# Designing a minibinder for an SgcJ/EcaC family oxidoreductase

The target is an SgcJ/EcaC family oxidoreductase, or possibly one domain of it.

Target sequence: MSDASTQIEKLYRELLDFWNRQDVKGMASLFAMDGSIVGFDGSLMNGKIQMESEIGQIFAHHRTASYVGIIREIRLLRKDVALLRAVAGMVQKGENGKNRCI

Starting minibinder: MKIYSVFYSIFLEDGFPYGIDTVLITDDEEEARRAFEALKRELREELERLRRSGERVRRAILTLIVFDERGRFLEHESEVVRP

Predicted complex (target, then binder):
Amino acid sequence: MSDASTQIEKLYRELLDFWNRQDVKGMASLFAMDGSIVGFDGSLMNGKIQMESEIGQIFAHHRTASYVGIIREIRLLRKDVALLRAVAGMVQKGENGKNRCI
Amino acid sequence: MKIYSVFYSIFLEDGFPYGIDTVLITDDEEEARRAFEALKRELREELERLRRSGERVRRAILTLIVFDERGRFLEHESEVVRP
């Protein structure tokens, strides 16, 4: 039974959705207080408080891309630890409502 | 036991990420280190190929992340790759 895998996939889809909607609090809600993000540029956001602040600054001051993701692998290491590996591609916004992977 | 993730992102000339790909997640440090080193060359070739095909890519950033067995961040290392 892959109920855990379904929950992991749901979390990933929520993460993408919150980012694509620029929902800072939604994104932060998916992370533990000591959770971390290493960004696409190699930058580190360490902890939920820093994460919420930094992502809020990004959305307030910069244009951001939307992403579509393809899950490549979900692997359960322990009953309370899983790995999800995905590829994400940029979707260009605004063109008559259609999304386009590059 | 530690967990190693190797991923890269390719950036367009205007600075937006073209795409992000996690190539490998493993508990074998040597496998992760070998993949990280090999990707430096492979990504340069890929960037050159993308440019030849008309894509306006500028560079890639290659990252290795180390987590503990509970998925907690320990350290990371990034490398800029240019065509």

All structures and effects on binding here are computed, from a prediction model's assessment of the interface, and none is measured.

## The binder's second strand and loops

Problem: Step 1 mutates the binder from I to S at position 25, in its second strand. I25 lies against the target's L83 and R85, and its backbone hydrogen-bonds to target R75. Does a small polar residue suit the site?

Solution: Predicted affinity is about unchanged, so the starting design remains the reference, the best so far. S25 keeps the hydrogen bond and L83 but loses R85, suggesting that isoleucine's bulk is dispensable.

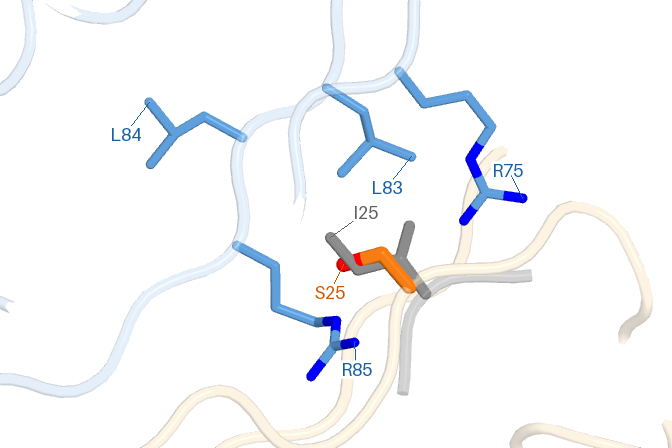
I to S at position 25 beside target R75, L83 and R85, with the old side chain gray, the new one orange and target residues blue. Each close-up shows one of several predicted models, with close polar atoms joined by dashes; the text goes by what most predictions agree on, which may be fewer bonds.

Problem: Binder R72, in a loop, forms a salt bridge with target D34. What follows in step 2, R to H at position 72?

Solution: The variant scores level with the reference, which stands. H72 only grazes D34, so the bridge probably contributes little.

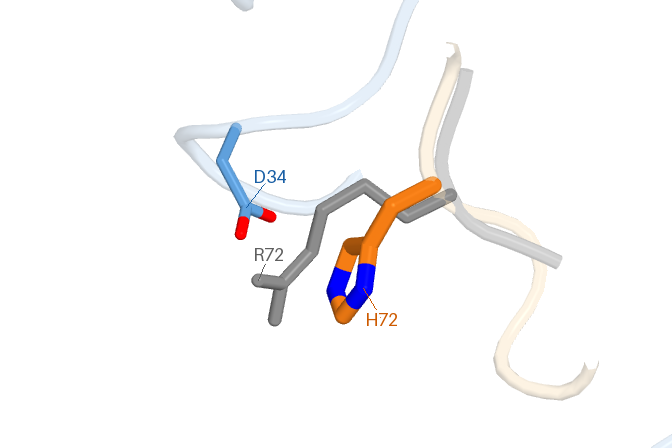
R to H at position 72, with target D34.

Problem: Step 3 is V to G at position 23, a second-strand residue that just brushes target R85. How does the binder fare?

Solution: Predicted affinity decreases. G23 still brushes R85, but the binder shifts, and its I3, F7 and S9 lose packing against target L77, V38 and F40, respectively. Valine favors strands and glycine is flexible, so the strand may have loosened.

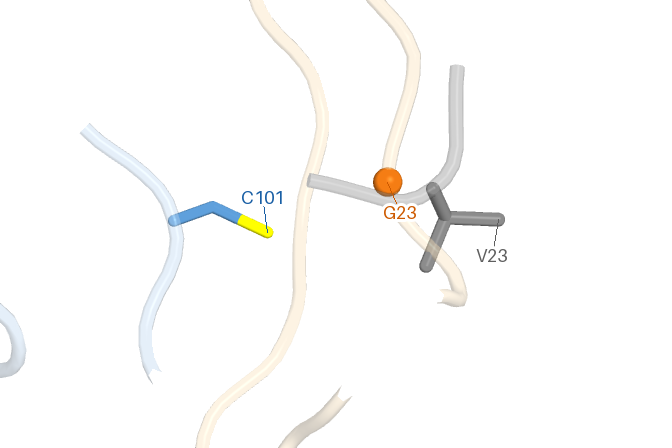
V to G at position 23, with target C101.

Problem: Step 4 returns to the salt bridge with target D34. What does R to K at position 72 do?

Solution: Predicted binding holds steady, and arginine stays. K72 preserves the bridge, but since histidine does as well without it, this position appears tolerant.

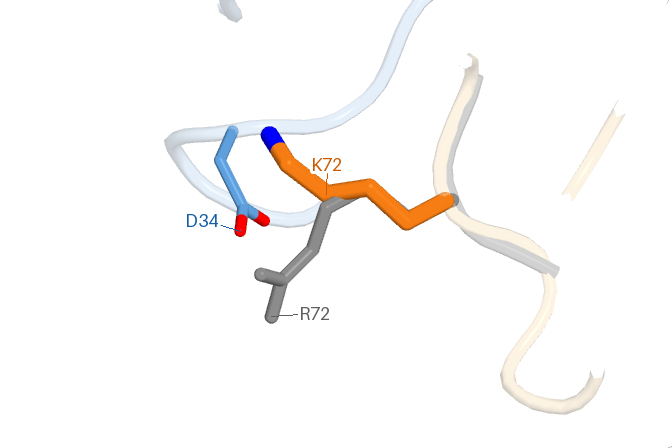
R to K at position 72, with target D34.

Problem: Binder T22, in the second strand, rests against target R85 and hydrogen-bonds to it through the backbone. What happens in step 5, T to K at position 22?

Solution: The mutation is predicted to impair binding, and the binder can no longer be placed reliably. A long, positive side chain near R85 may be unwelcome, or threonine's strand preference may be missed.

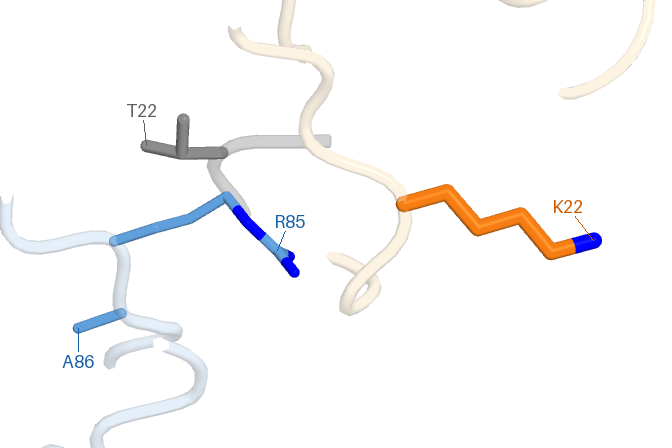
T to K at position 22, with the variant overlaid on the earlier pose near target R85 and A86.

Problem: The binder's loop residue F16 leans on target R63 and M90. How much does its ring matter in step 6, F to A at position 16?

Solution: Predicted affinity hardly moves, and the reference is retained. A16 keeps only a faint touch on M90, so the ring seems to add little at this stage.

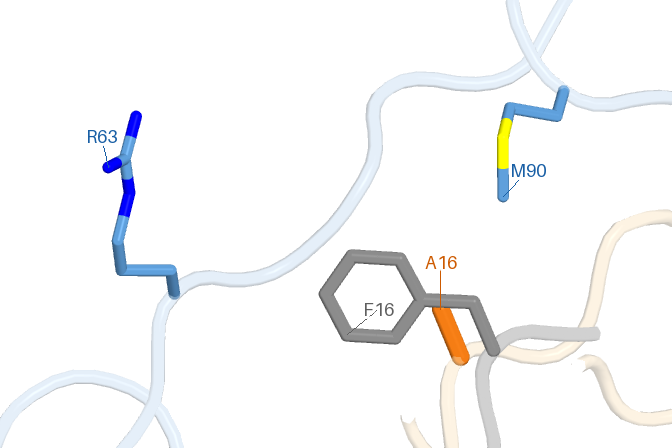
F to A at position 16, with target R63 and M90.

Problem: Step 7 is I to Q at position 25, where isoleucine meets target L83 and R85 and bonds through its backbone to R75. What does a longer polar residue bring?

Solution: Predicted affinity increases, and this design becomes the reference. Like serine, Q25 keeps R75 and L83 and loses R85, while binder I20 now reaches target Y67. Glutamine's longer reach may suit this partly polar site, though its own contacts do not explain the gain.

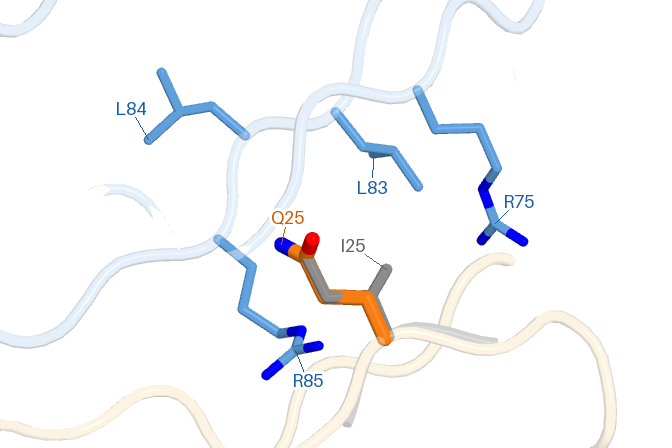
I to Q at position 25, with target R75, L83, L84 and R85.

## Around the target's F40, D41 and M90

Problem: Binder P17, in the loop before the second strand, sits against target F40 and Y67, with a backbone hydrogen bond to Y67. What comes of step 8, P to V at position 17?

Solution: The variant scores above the reference and replaces it. V17 keeps F40 and the hydrogen bond while giving up packing on Y67, and binder F16 settles against target M90. A compact residue without proline's ring may let the loop fit better.

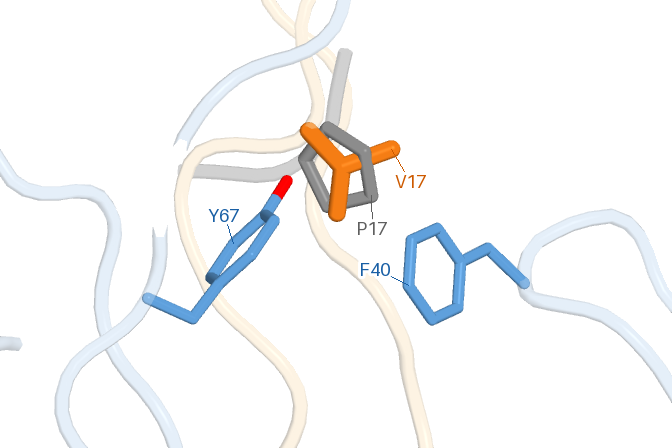
P to V at position 17, with target F40 and Y67.

Problem: In the binder's third strand, I61 contacts target D41. Does step 9, I to V at position 61, make a difference?

Solution: The two designs score alike, so I61 stays. Valine still reaches D41, and the extra carbon appears unnecessary.

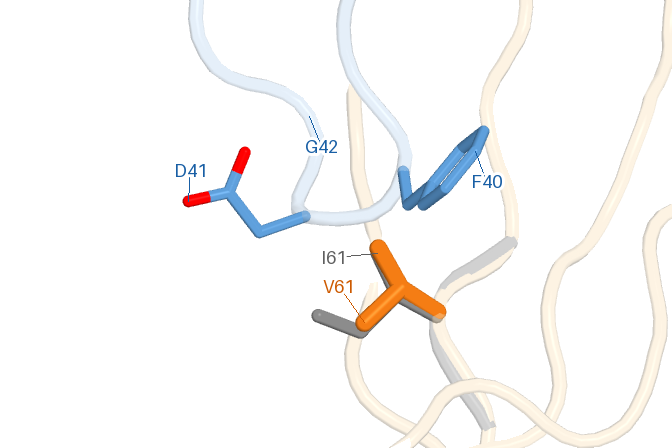
I to V at position 61, with target F40, D41 and G42.

Problem: Step 10 is L to F at position 12, in the first strand, where leucine only skims target M90. What does an aromatic ring do here?

Solution: It is predicted to impair binding. F12 does press against M90, but binder I20 loses target Y67. The larger ring may nudge its neighbors out of place, costing more than it earns.

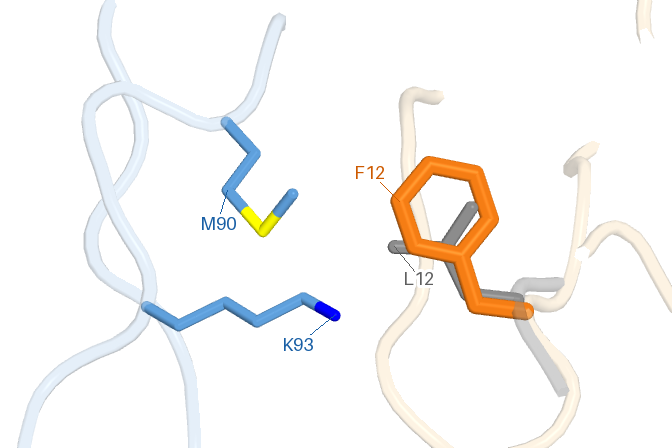
L to F at position 12, with target M90 and K93.

## Along the second strand

Problem: Binder V23 now makes a backbone hydrogen bond to target R85. How does step 11, V to D at position 23, turn out?

Solution: Predicted affinity decreases sharply, and no dependable binding arrangement emerges. Aspartate, like glycine, is a poor strand former, so both results suggest that valine holds the backbone in shape.

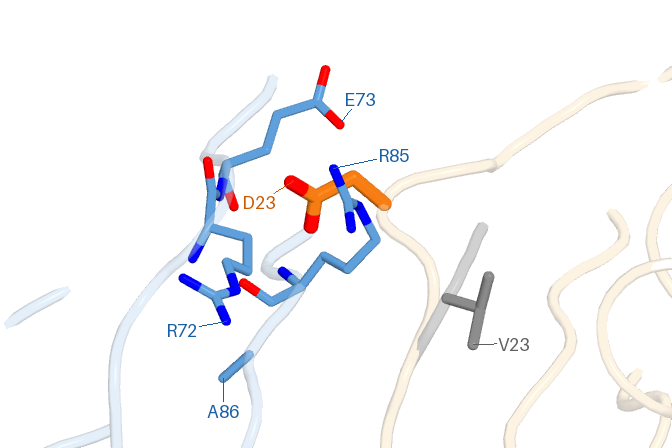
V to D at position 23, with the variant overlaid on the earlier pose near target R72, E73, R85 and A86.

Problem: Binder D21 lies against target V87. What is the effect of reversing its charge in step 12, D to R at position 21?

Solution: The variant scores below the reference. R21 keeps V87, and binder Y18 and E55 pick up target R100. A likely drawback is the positive charge near target R72, with which D21 forms a salt bridge in several other variants.

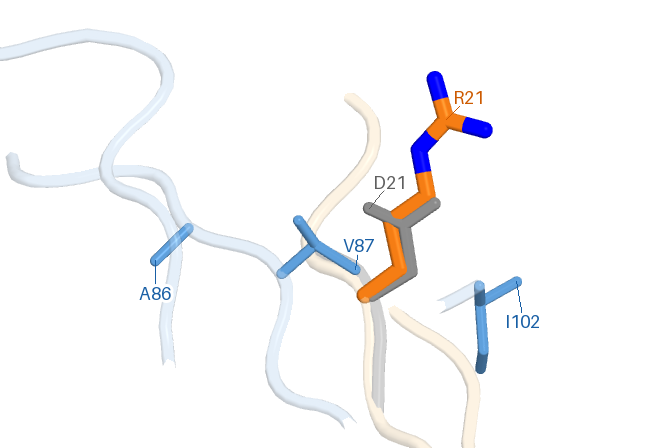
D to R at position 21, with target A86, V87 and I102.

Problem: Binder L24 has only a glancing contact with target R85. What does step 13, L to D at position 24, do?

Solution: A large decrease in affinity is predicted. D24 finds no consistent partner and the binder moves, gaining contacts with target R100 while its F7 leaves target V38 and its F16 leaves R63 and T64. Leucine probably supports the binder's own fold, a role a charge would fill poorly.

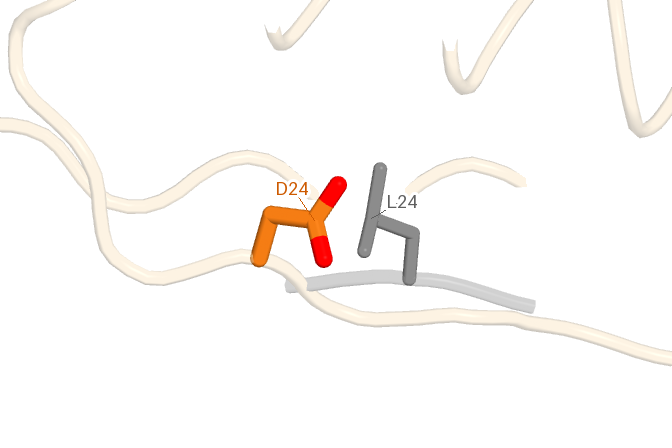
L to D at position 24, with the old binder overlaid on the new pose and no target residue near enough to draw.

## Side chains facing the target's F40

Problem: Binder F11, in the first strand, covers target F40 and D41. With both a ring and an acid nearby, how does step 14, F to R at position 11, fare?

Solution: It scores far below the reference. R11 loses F40 and scarcely reaches D41, forming no salt bridge. Nonpolar contact between the two rings appears to be what counts.

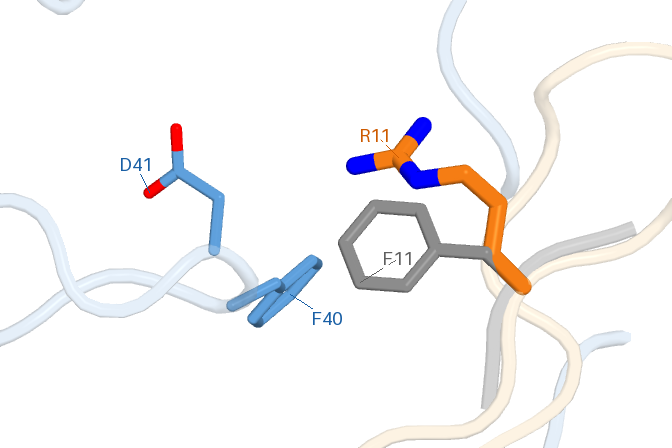
F to R at position 11, with target F40 and D41.

Problem: Binder V17 touches target F40 and hydrogen-bonds through its backbone to Y67. What about step 15, V to L at position 17?

Solution: Predicted affinity decreases. L17 keeps those contacts and adds packing against Y67, but binder I20 loses Y67 and binder F7 loses target V38. Proline also leans on Y67 and trails valine, so that space may be better left to I20.

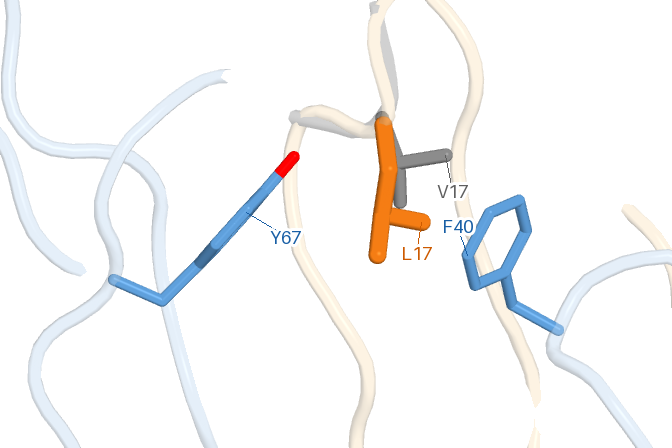
V to L at position 17, with target F40 and Y67.

Problem: Binder I20 nestles against target F40 and Y67 and pairs backbone to backbone with A88. Does shape matter in step 16, I to L at position 20?

Solution: The mutation is predicted to impair binding. L20 retains F40 and A88 but loses Y67. The two residues are equal in size, so isoleucine's branching near the backbone likely gives the better fit.

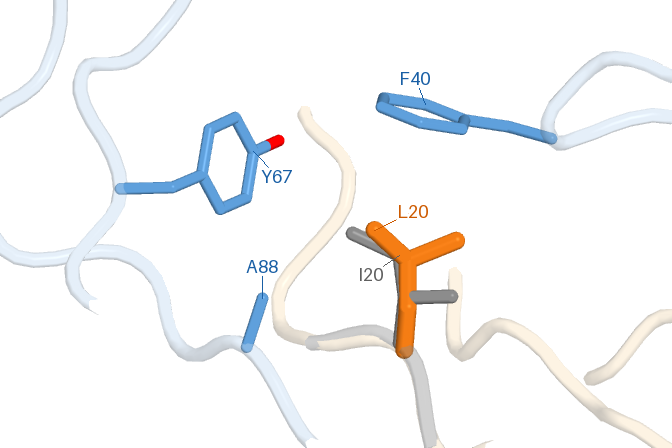
I to L at position 20, with target F40, Y67 and A88.

## Facing the target's strands

Problem: Binder G19, in the second strand, makes only light contact with target A88, G89 and I102. What results from step 17, G to L at position 19?

Solution: The mutation is predicted to improve binding, and it joins the reference. L19 lies against target V87, and binder D21 bridges to target R72. That bridge also appears in variants that score poorly, so the nonpolar contact and a firmer strand are likelier causes.

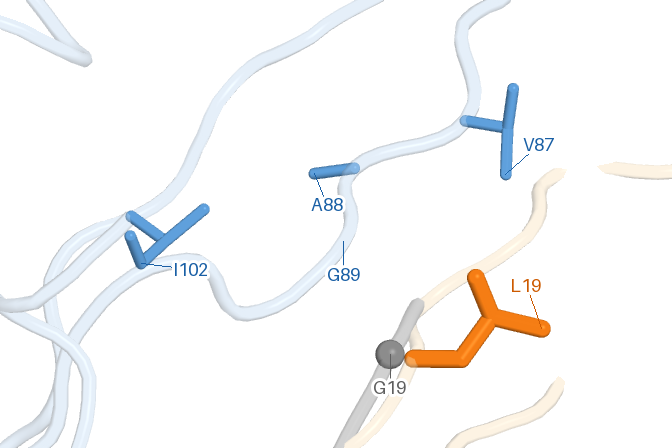
G to L at position 19, with target V87, A88, G89 and I102.

Problem: The binder's loop residue F73 spans target S36, V38 and L44. What does a hydroxyl add in step 18, F to Y at position 73?

Solution: Predicted affinity is essentially the same, and F73 stays. Y73 makes the same contacts, suggesting that the ring does the work.

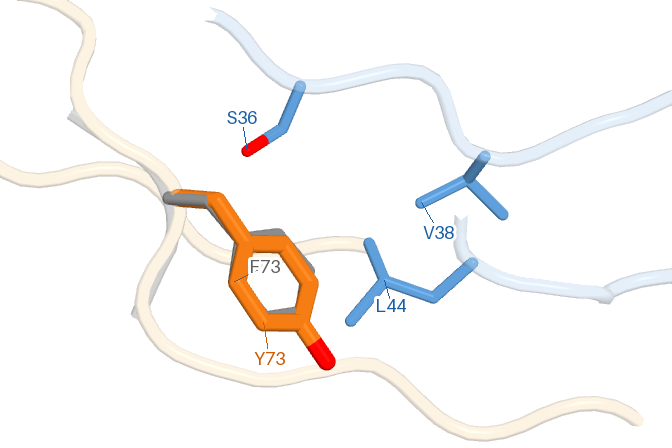
F to Y at position 73, with target S36, V38 and L44.

## What the target asks of a binder

The best design carries P to V at position 17, G to L at position 19 and I to Q at position 25. It scores far above the start, and its interface is predicted with confidence.

Final minibinder: MKIYSVFYSIFLEDGFVYLIDTVLQTDDEEEARRAFEALKRELREELERLRRSGERVRRAILTLIVFDERGRFLEHESEVVRP

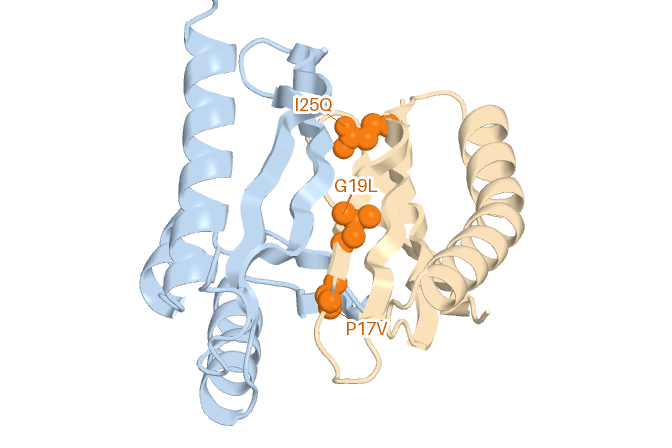
The final complex, with the target pale blue, the binder pale orange and the side chains that differ from the start as orange spheres.

The predictions favor a binder strand paired with the target's. In the final model, binder Y18, I20 and T22 bond backbone to backbone with target M90, A88 and A86. The favored side chains along this strand are leucine at 19 against target V87, aspartate at 21 near target R72, threonine at 22, and nonpolar residues at 23 and 24. Glutamine suits 25, where it ends up touching target L83 and R85 and hydrogen-bonding to the backbone of L84.

Around target F40, the predictions favor closely fitted nonpolar residues: phenylalanine at binder position 11, valine at 17 and isoleucine at 20, which also reaches target Y67. Binder positions 16, 61, 72 and 73 tolerate the mutations tried.

The changes to avoid, as modelled, are positive charge at binder positions 11, 21 or 22, aspartate at 23 or 24, glycine at 23, leucine at 17 or 20, and phenylalanine at 12, where a new contact comes with the loss of an existing one.